Biochemist: The target is an ABM domain-containing protein: MPPAFALSPGTSGTMASMFACSFIFRKKTYDEEFHRLDASIDAYAQSLDGYIGVDRWFSDDGKVQNSIYYWRDMDAVSVFARFPDHLEAKEKYAQWYEGYQIVISAVTASYGDGNIPHVTAGFNLR

The starting design is an 83-residue minibinder: NNMTPEEKAKELEKKLKKLRKKFKELKNEAAVEAFDSLLKELKEAKEKGEEDPVEALRKAFPLTYKFLEQIIKKFEKKEKKKQ

The predicted pose of the binder on its target:
């Protein structure tokens, strides 16, 4: 129930909200159709209001990928996560994936020493 | 819907080229490659003599086509708001 997710009530008036949606998957075998689909999902995300960016991480052999999409609000996450094309991708699951996991998180802080460029750098600067 | 299949194909080609340009400006090379691939598939459907090349594309790549429709809708909405 995305609308029922409760953020800290004490922070609504003092800082920008940010949310992360991690799509973690292990590739089975993929073809040109998968590449087009993956690129189209990425383009769709970039077209949505509330898109902040994406960060991608790969296992050493490239078989596991974590695509972390960052959003300004849960409405954007809900639009992205509920789009029917994601449901159809599940029906093709056995063709492309050995497995997947989706994790949706509220980001409360992002900081570092400046040596790792990141799409969330500066999130806590006021 | 009053458009002939040929008119639909020309309209989709125009929209794909416009999206390609937009995502090239955004430096999203994966999206550019995907739109180029779709343009190629549309051209091949026309050359193959498909009666309705856009429908052939939709049937061959139904998931990708659904995302394409939404991307087109989002950018057309943004253009109207800019006016």

How does it sit?

Structural biologist: All the structures and outcomes here are computed; none is measured. The binder lays helix 4 across a mostly helical surface. Its F67 nestles among target L37, S40, I41, Y44 and F83, flanked by its own L63, Q70 and I71. Binder helix 2 meets target R36, while helix 1 and the following loop reach target Q46.

Biochemist: What does the first step, S37R/A60R, do to the binder?

Structural biologist: It is predicted to weaken binding greatly. S37 in helix 2 hydrogen-bonds to target E32 and R36, and A60 in helix 3 grazes target E33. The variant has no reliable placement. Repulsion from target R36 is plausible, but either swap could be responsible.

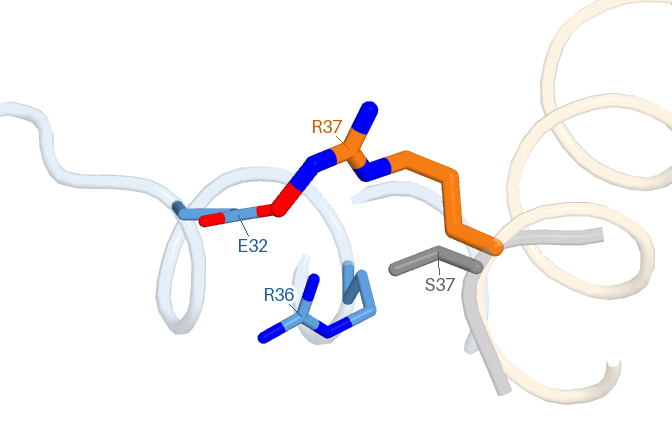
Binder swap S37R beside target E32 and R36, with the old side chain gray, the new one orange and target residues blue. Only one of the repeated predictions is pictured each time, with dashes for its possible hydrogen bonds; the text follows the consensus of the predictions, so the two can differ.

Biochemist: And F23I/F35Y?

Structural biologist: That pair is predicted to be very damaging. F23 in helix 1 rests against target A43 and Q46, while F35 in helix 2 just brushes that alanine. No dependable arrangement emerges, so there are no new contacts to explain the loss.

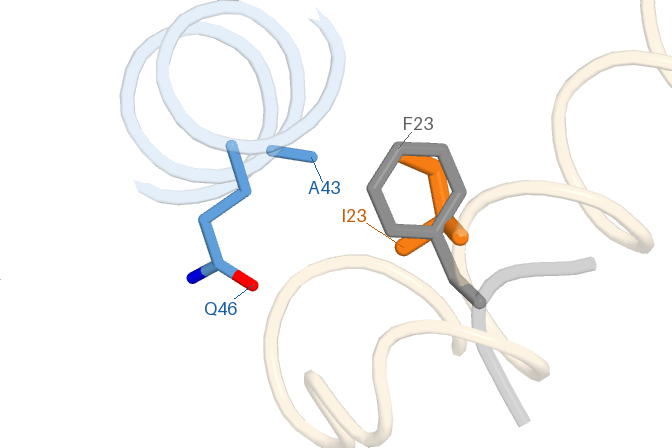
Binder swap F23I with target A43 and Q46.

Biochemist: What about L63R/Q70F?

Structural biologist: Binding is predicted to weaken sharply. L63 normally lies against target L37, E88 and K92, and Q70 against target Y44 and F83. The variant's position is uncertain, though a positive charge near target K92 may be unwelcome.

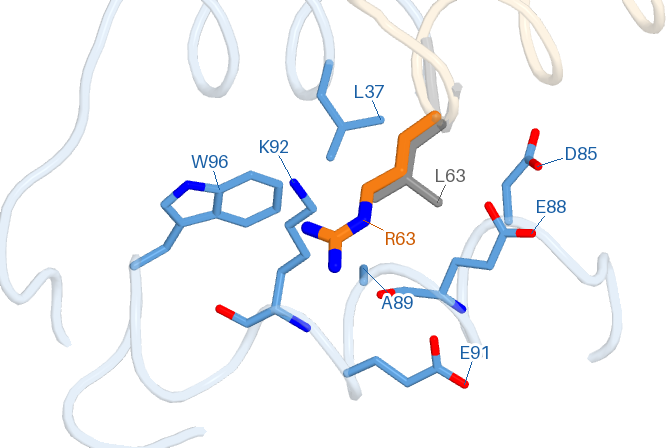
Binder swap L63R, overlaid on the earlier design's pose, with target L37, D85, E88, A89, E91, K92 and W96.

Biochemist: How does F61V/L63K fare?

Structural biologist: It too is predicted to be very damaging. The loop residue F61 covers target E33 and R36. Valine offers less surface, and lysine again puts charge at binder position 63. Both might matter, but the variant cannot be placed with confidence.

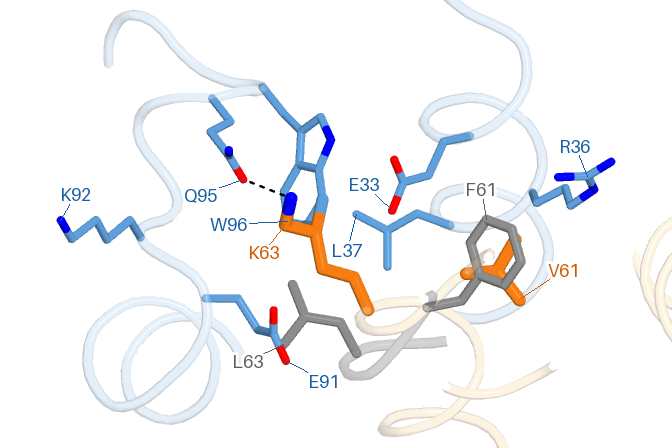
Binder swaps F61V/L63K with target E33, R36, L37, E91, K92, Q95 and W96.

Biochemist: What happens with F23Y/K78M?

Structural biologist: This is predicted to be tolerated, with no real change, so the start remains the running best. Y23 keeps the ring's contacts and adds a hydrogen bond to the backbone of target A43. In helix 4, M78 loses lysine's bond to the backbone of target S47, while K74 trades contact with target L48 for a salt bridge to target D49. Gains and losses may cancel.

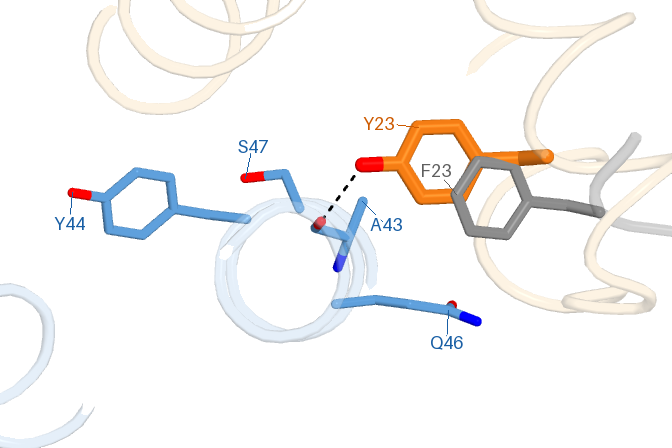
Binder swap F23Y with target A43, Y44, Q46 and S47.

Biochemist: And A34L/K66Q?

Structural biologist: It is predicted to strengthen binding greatly, and becomes the running best. In helix 2, A34 hardly reaches target R36 and A39, whereas leucine settles against both and target S40. In helix 4, K66 leans on target D85; glutamine instead meets target L87 and E88, hydrogen-bonding to the latter's backbone. Fuller packing and a well-placed amide could both help, but their shares cannot be separated.

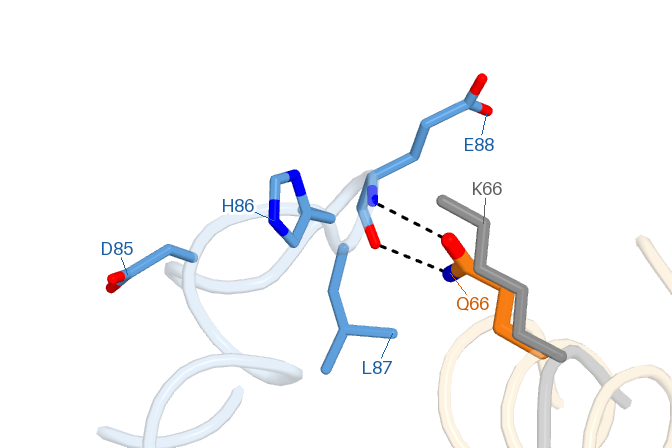
Binder swap K66Q with target D85, H86, L87 and E88.

Biochemist: With those carried forward, what does F23H/F75L do?

Structural biologist: It is predicted to weaken binding substantially. H23 still meets target A43 and Q46, but L75 in helix 4 loses phenylalanine's contact with target S47. Binder L26 also leaves target Q46, and binder N28 loses its hydrogen bond to target D42. The two phenylalanines may help brace this region.

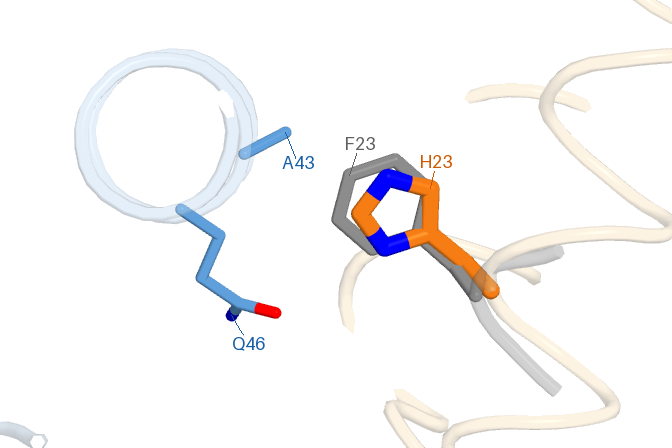
Binder swap F23H with target A43 and Q46.

Biochemist: What about A31M/L63V?

Structural biologist: The step is predicted to be highly damaging. A31 in helix 2 only skims target A43, while methionine presses on target S40 and Y44. L63 now lies against target L37, L87 and Y93; valine loses target L87 but reaches others, including target W96. The whole binder shifts and helix 1 leaves target Q46, so the new contacts may come at the cost of a better overall fit.

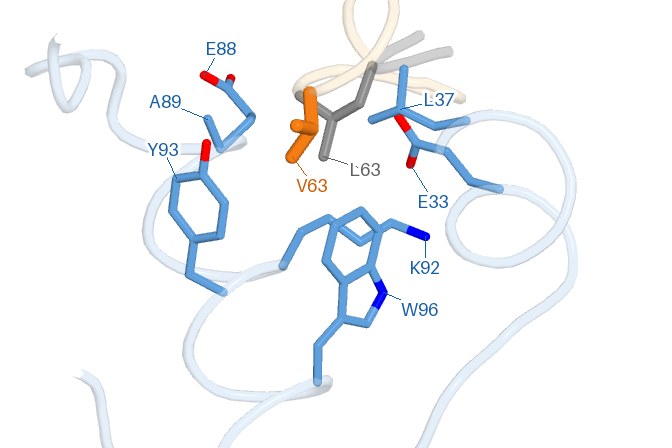
Binder swap L63V with target E33, L37, E88, A89, K92, Y93 and W96.

Biochemist: And L63N/I71V?

Structural biologist: These swaps are predicted to be tolerated, ranking about level, and are not kept. N63 gives up target L37 and Y93 but retains target L87 and hydrogen-bonds to the backbone of target A89, perhaps compensating. V71 touches target A43 and Y44, as isoleucine does.

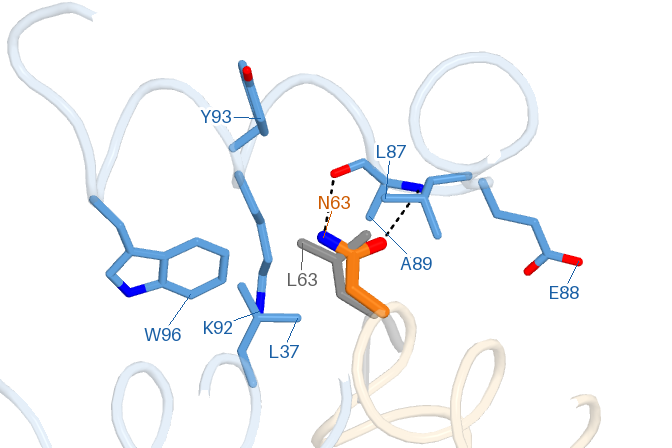
Binder swap L63N with target L37, L87, E88, A89, K92, Y93 and W96.

Biochemist: How does A31V/Q66Y compare?

Structural biologist: Binding is predicted to weaken markedly. V31 sits more fully on target A43 and adds target D42. Y66, however, merely grazes target H86, giving up glutamine's packing and its hydrogen bond to target E88. Binder L26 and N28 also lose target Q46. Either the added bulk or the missing amide could be at fault.

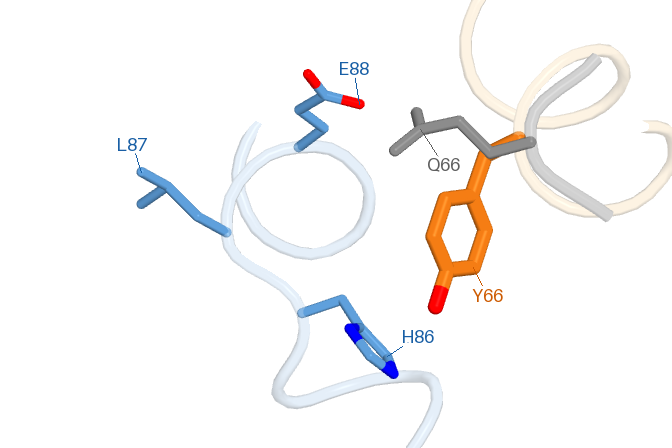
Binder swap Q66Y with target H86, L87 and E88.

Biochemist: What comes of F35Y/F75R?

Structural biologist: It is predicted to be severely damaging. Y35, like phenylalanine, scarcely reaches target A43. R75 loses the contact with target S47, as do binder K74 and K78. A new salt bridge from binder R58 to target E88 apparently cannot make up for loosening this end of helix 4.

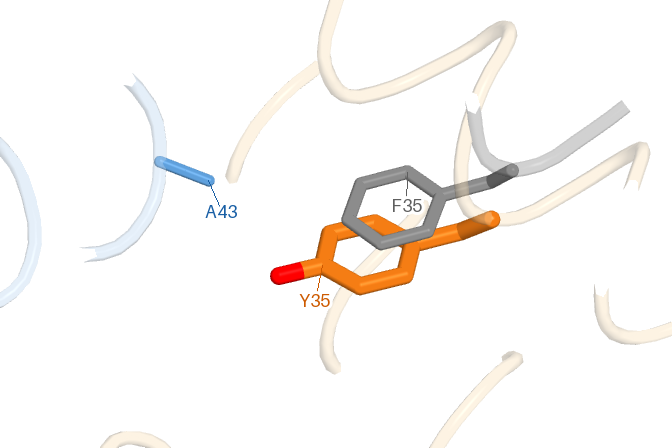
Binder swap F35Y with target A43.

Biochemist: And A31R/L34I?

Structural biologist: This is predicted to weaken binding greatly, with no trustworthy bound arrangement. Arginine may crowd the spot where alanine skims target A43, or isoleucine's earlier branching may spoil leucine's fit against target R36, A39 and S40.

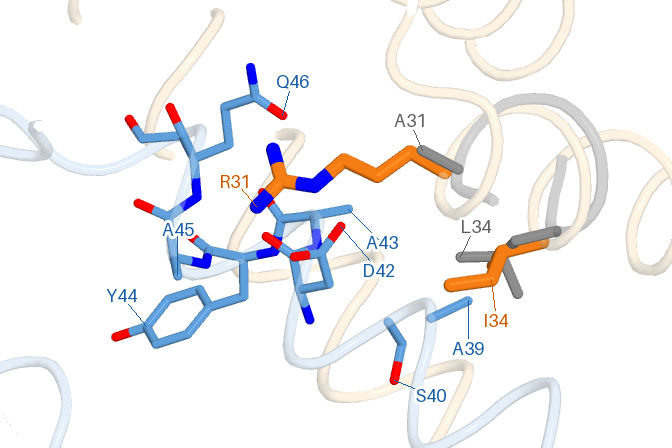
Binder swaps A31R/L34I, overlaid on the earlier design's pose, with target A39, S40, D42, A43, Y44, A45, Q46 and S47.

Biochemist: What about L26Y/K74N?

Structural biologist: The pair is predicted to be advantageous, and joins the running best. Y26 in helix 1 rests on target Q46 as leucine does, perhaps offering a broader face. K74 lies along target S47 and L48; the shorter asparagine lets go of the leucine and hydrogen-bonds to the serine. An amide suits that small polar partner, though neither swap is assessed alone.

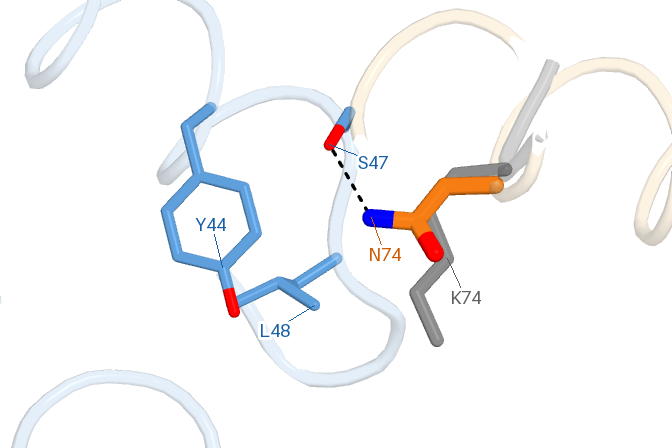
Binder swap K74N with target Y44, S47 and L48.

Biochemist: From there, how does E41W/L63R fare?

Structural biologist: It is predicted to weaken binding. E41 in helix 2 forms a salt bridge with target R36, whereas tryptophan finds no lasting partner. L63 at this stage contacts target L87, Y93 and W96; arginine keeps the last but sits near the like charge of target K92. Binder S37 and Q66 lose hydrogen bonds too. Lost attraction and added repulsion probably both contribute.

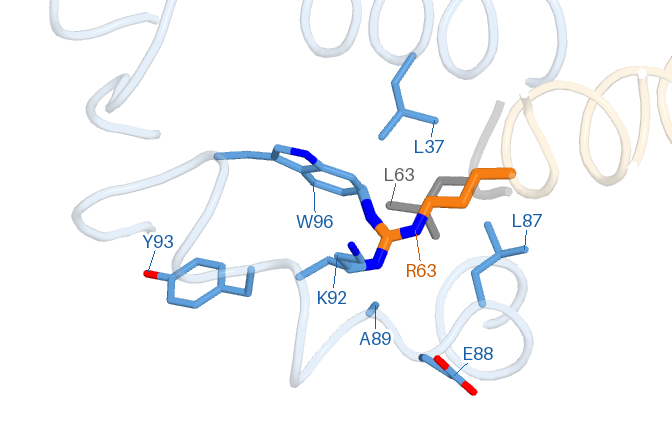
Binder swap L63R with target L37, L87, E88, A89, K92, Y93 and W96.

Biochemist: And S37N/K78R?

Structural biologist: That is predicted to be tolerated without a clear gain, so the running best stands. N37 drops serine's hydrogen bond to target R36, and binder E41 loses its salt bridge. R78 keeps lysine's bond to the backbone of target S47, adds one to that of target Q46, and touches target D49. One region seems to gain what the other loses.

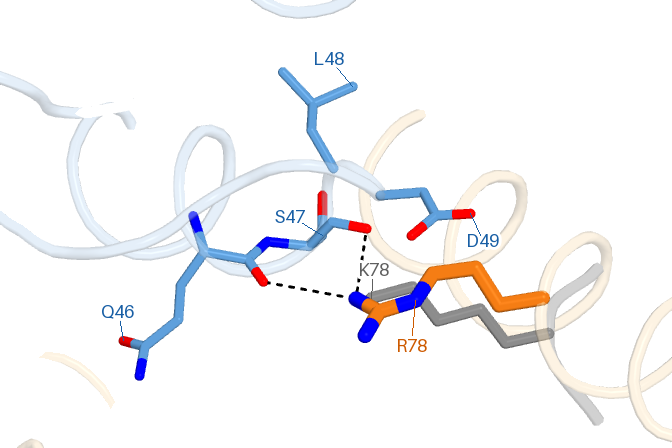
Binder swap K78R with target Q46, S47, L48 and D49.

Biochemist: What does L63Q/I71R do?

Structural biologist: It is predicted to be very damaging, and no convincing complex results. Glutamine replaces the leucine against target L87, Y93 and W96, and arginine replaces the isoleucine against target A43 and Y44. Since L63N/I71V is tolerated, a long charged side chain at binder position 71 is a reasonable suspect, though unproven.

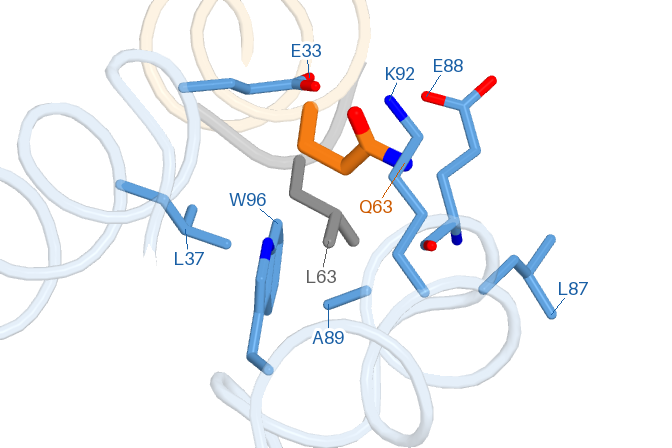
Binder swap L63Q with target E33, L37, L87, E88, A89, K92 and W96.

Biochemist: Which design comes out best overall?

Structural biologist: The one carrying L26Y/A34L/K66Q/K74N: NNMTPEEKAKELEKKLKKLRKKFKEYKNEAAVELFDSLLKELKEAKEKGEEDPVEALRKAFPLTYQFLEQIIKNFEKKEKKKQ

Together these swaps are predicted to strengthen binding greatly over the start, and the interface is modelled with confidence.

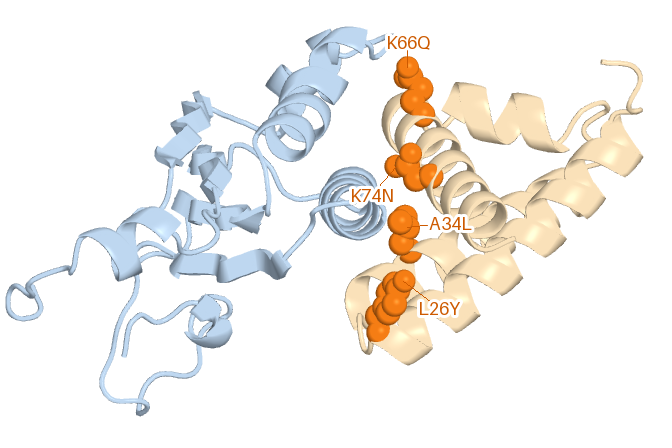
The whole final complex, with the target pale blue, the binder pale orange and the side chains changed by L26Y/A34L/K66Q/K74N as orange spheres.

Biochemist: So what does this target want from a binder?

Structural biologist: The predictions favor a nonpolar center: binder F67, never varied here, on the patch around target I41, Y44 and F83; a compact aliphatic residue at binder position 71; and leucine at 34 against target R36, A39 and S40. Position 63 suits leucine, though a hydrogen-bonding asparagine appears acceptable. Aromatic rings at binder positions 23, 26 and 75 cover target A43, Q46 and S47.

Around that center they favor well-matched polar groups: binder Q66 for the backbone of target E88, binder N74 for target S47, binder N28 for target D42 and Q46, and binder S37 and E41 for target R36.

In the binder, they disfavor enlarging A31, replacing F35 or F75, and placing positive charge at 37, 63 or 71. Because the swaps all come in pairs, each of these single-position preferences remains an inference.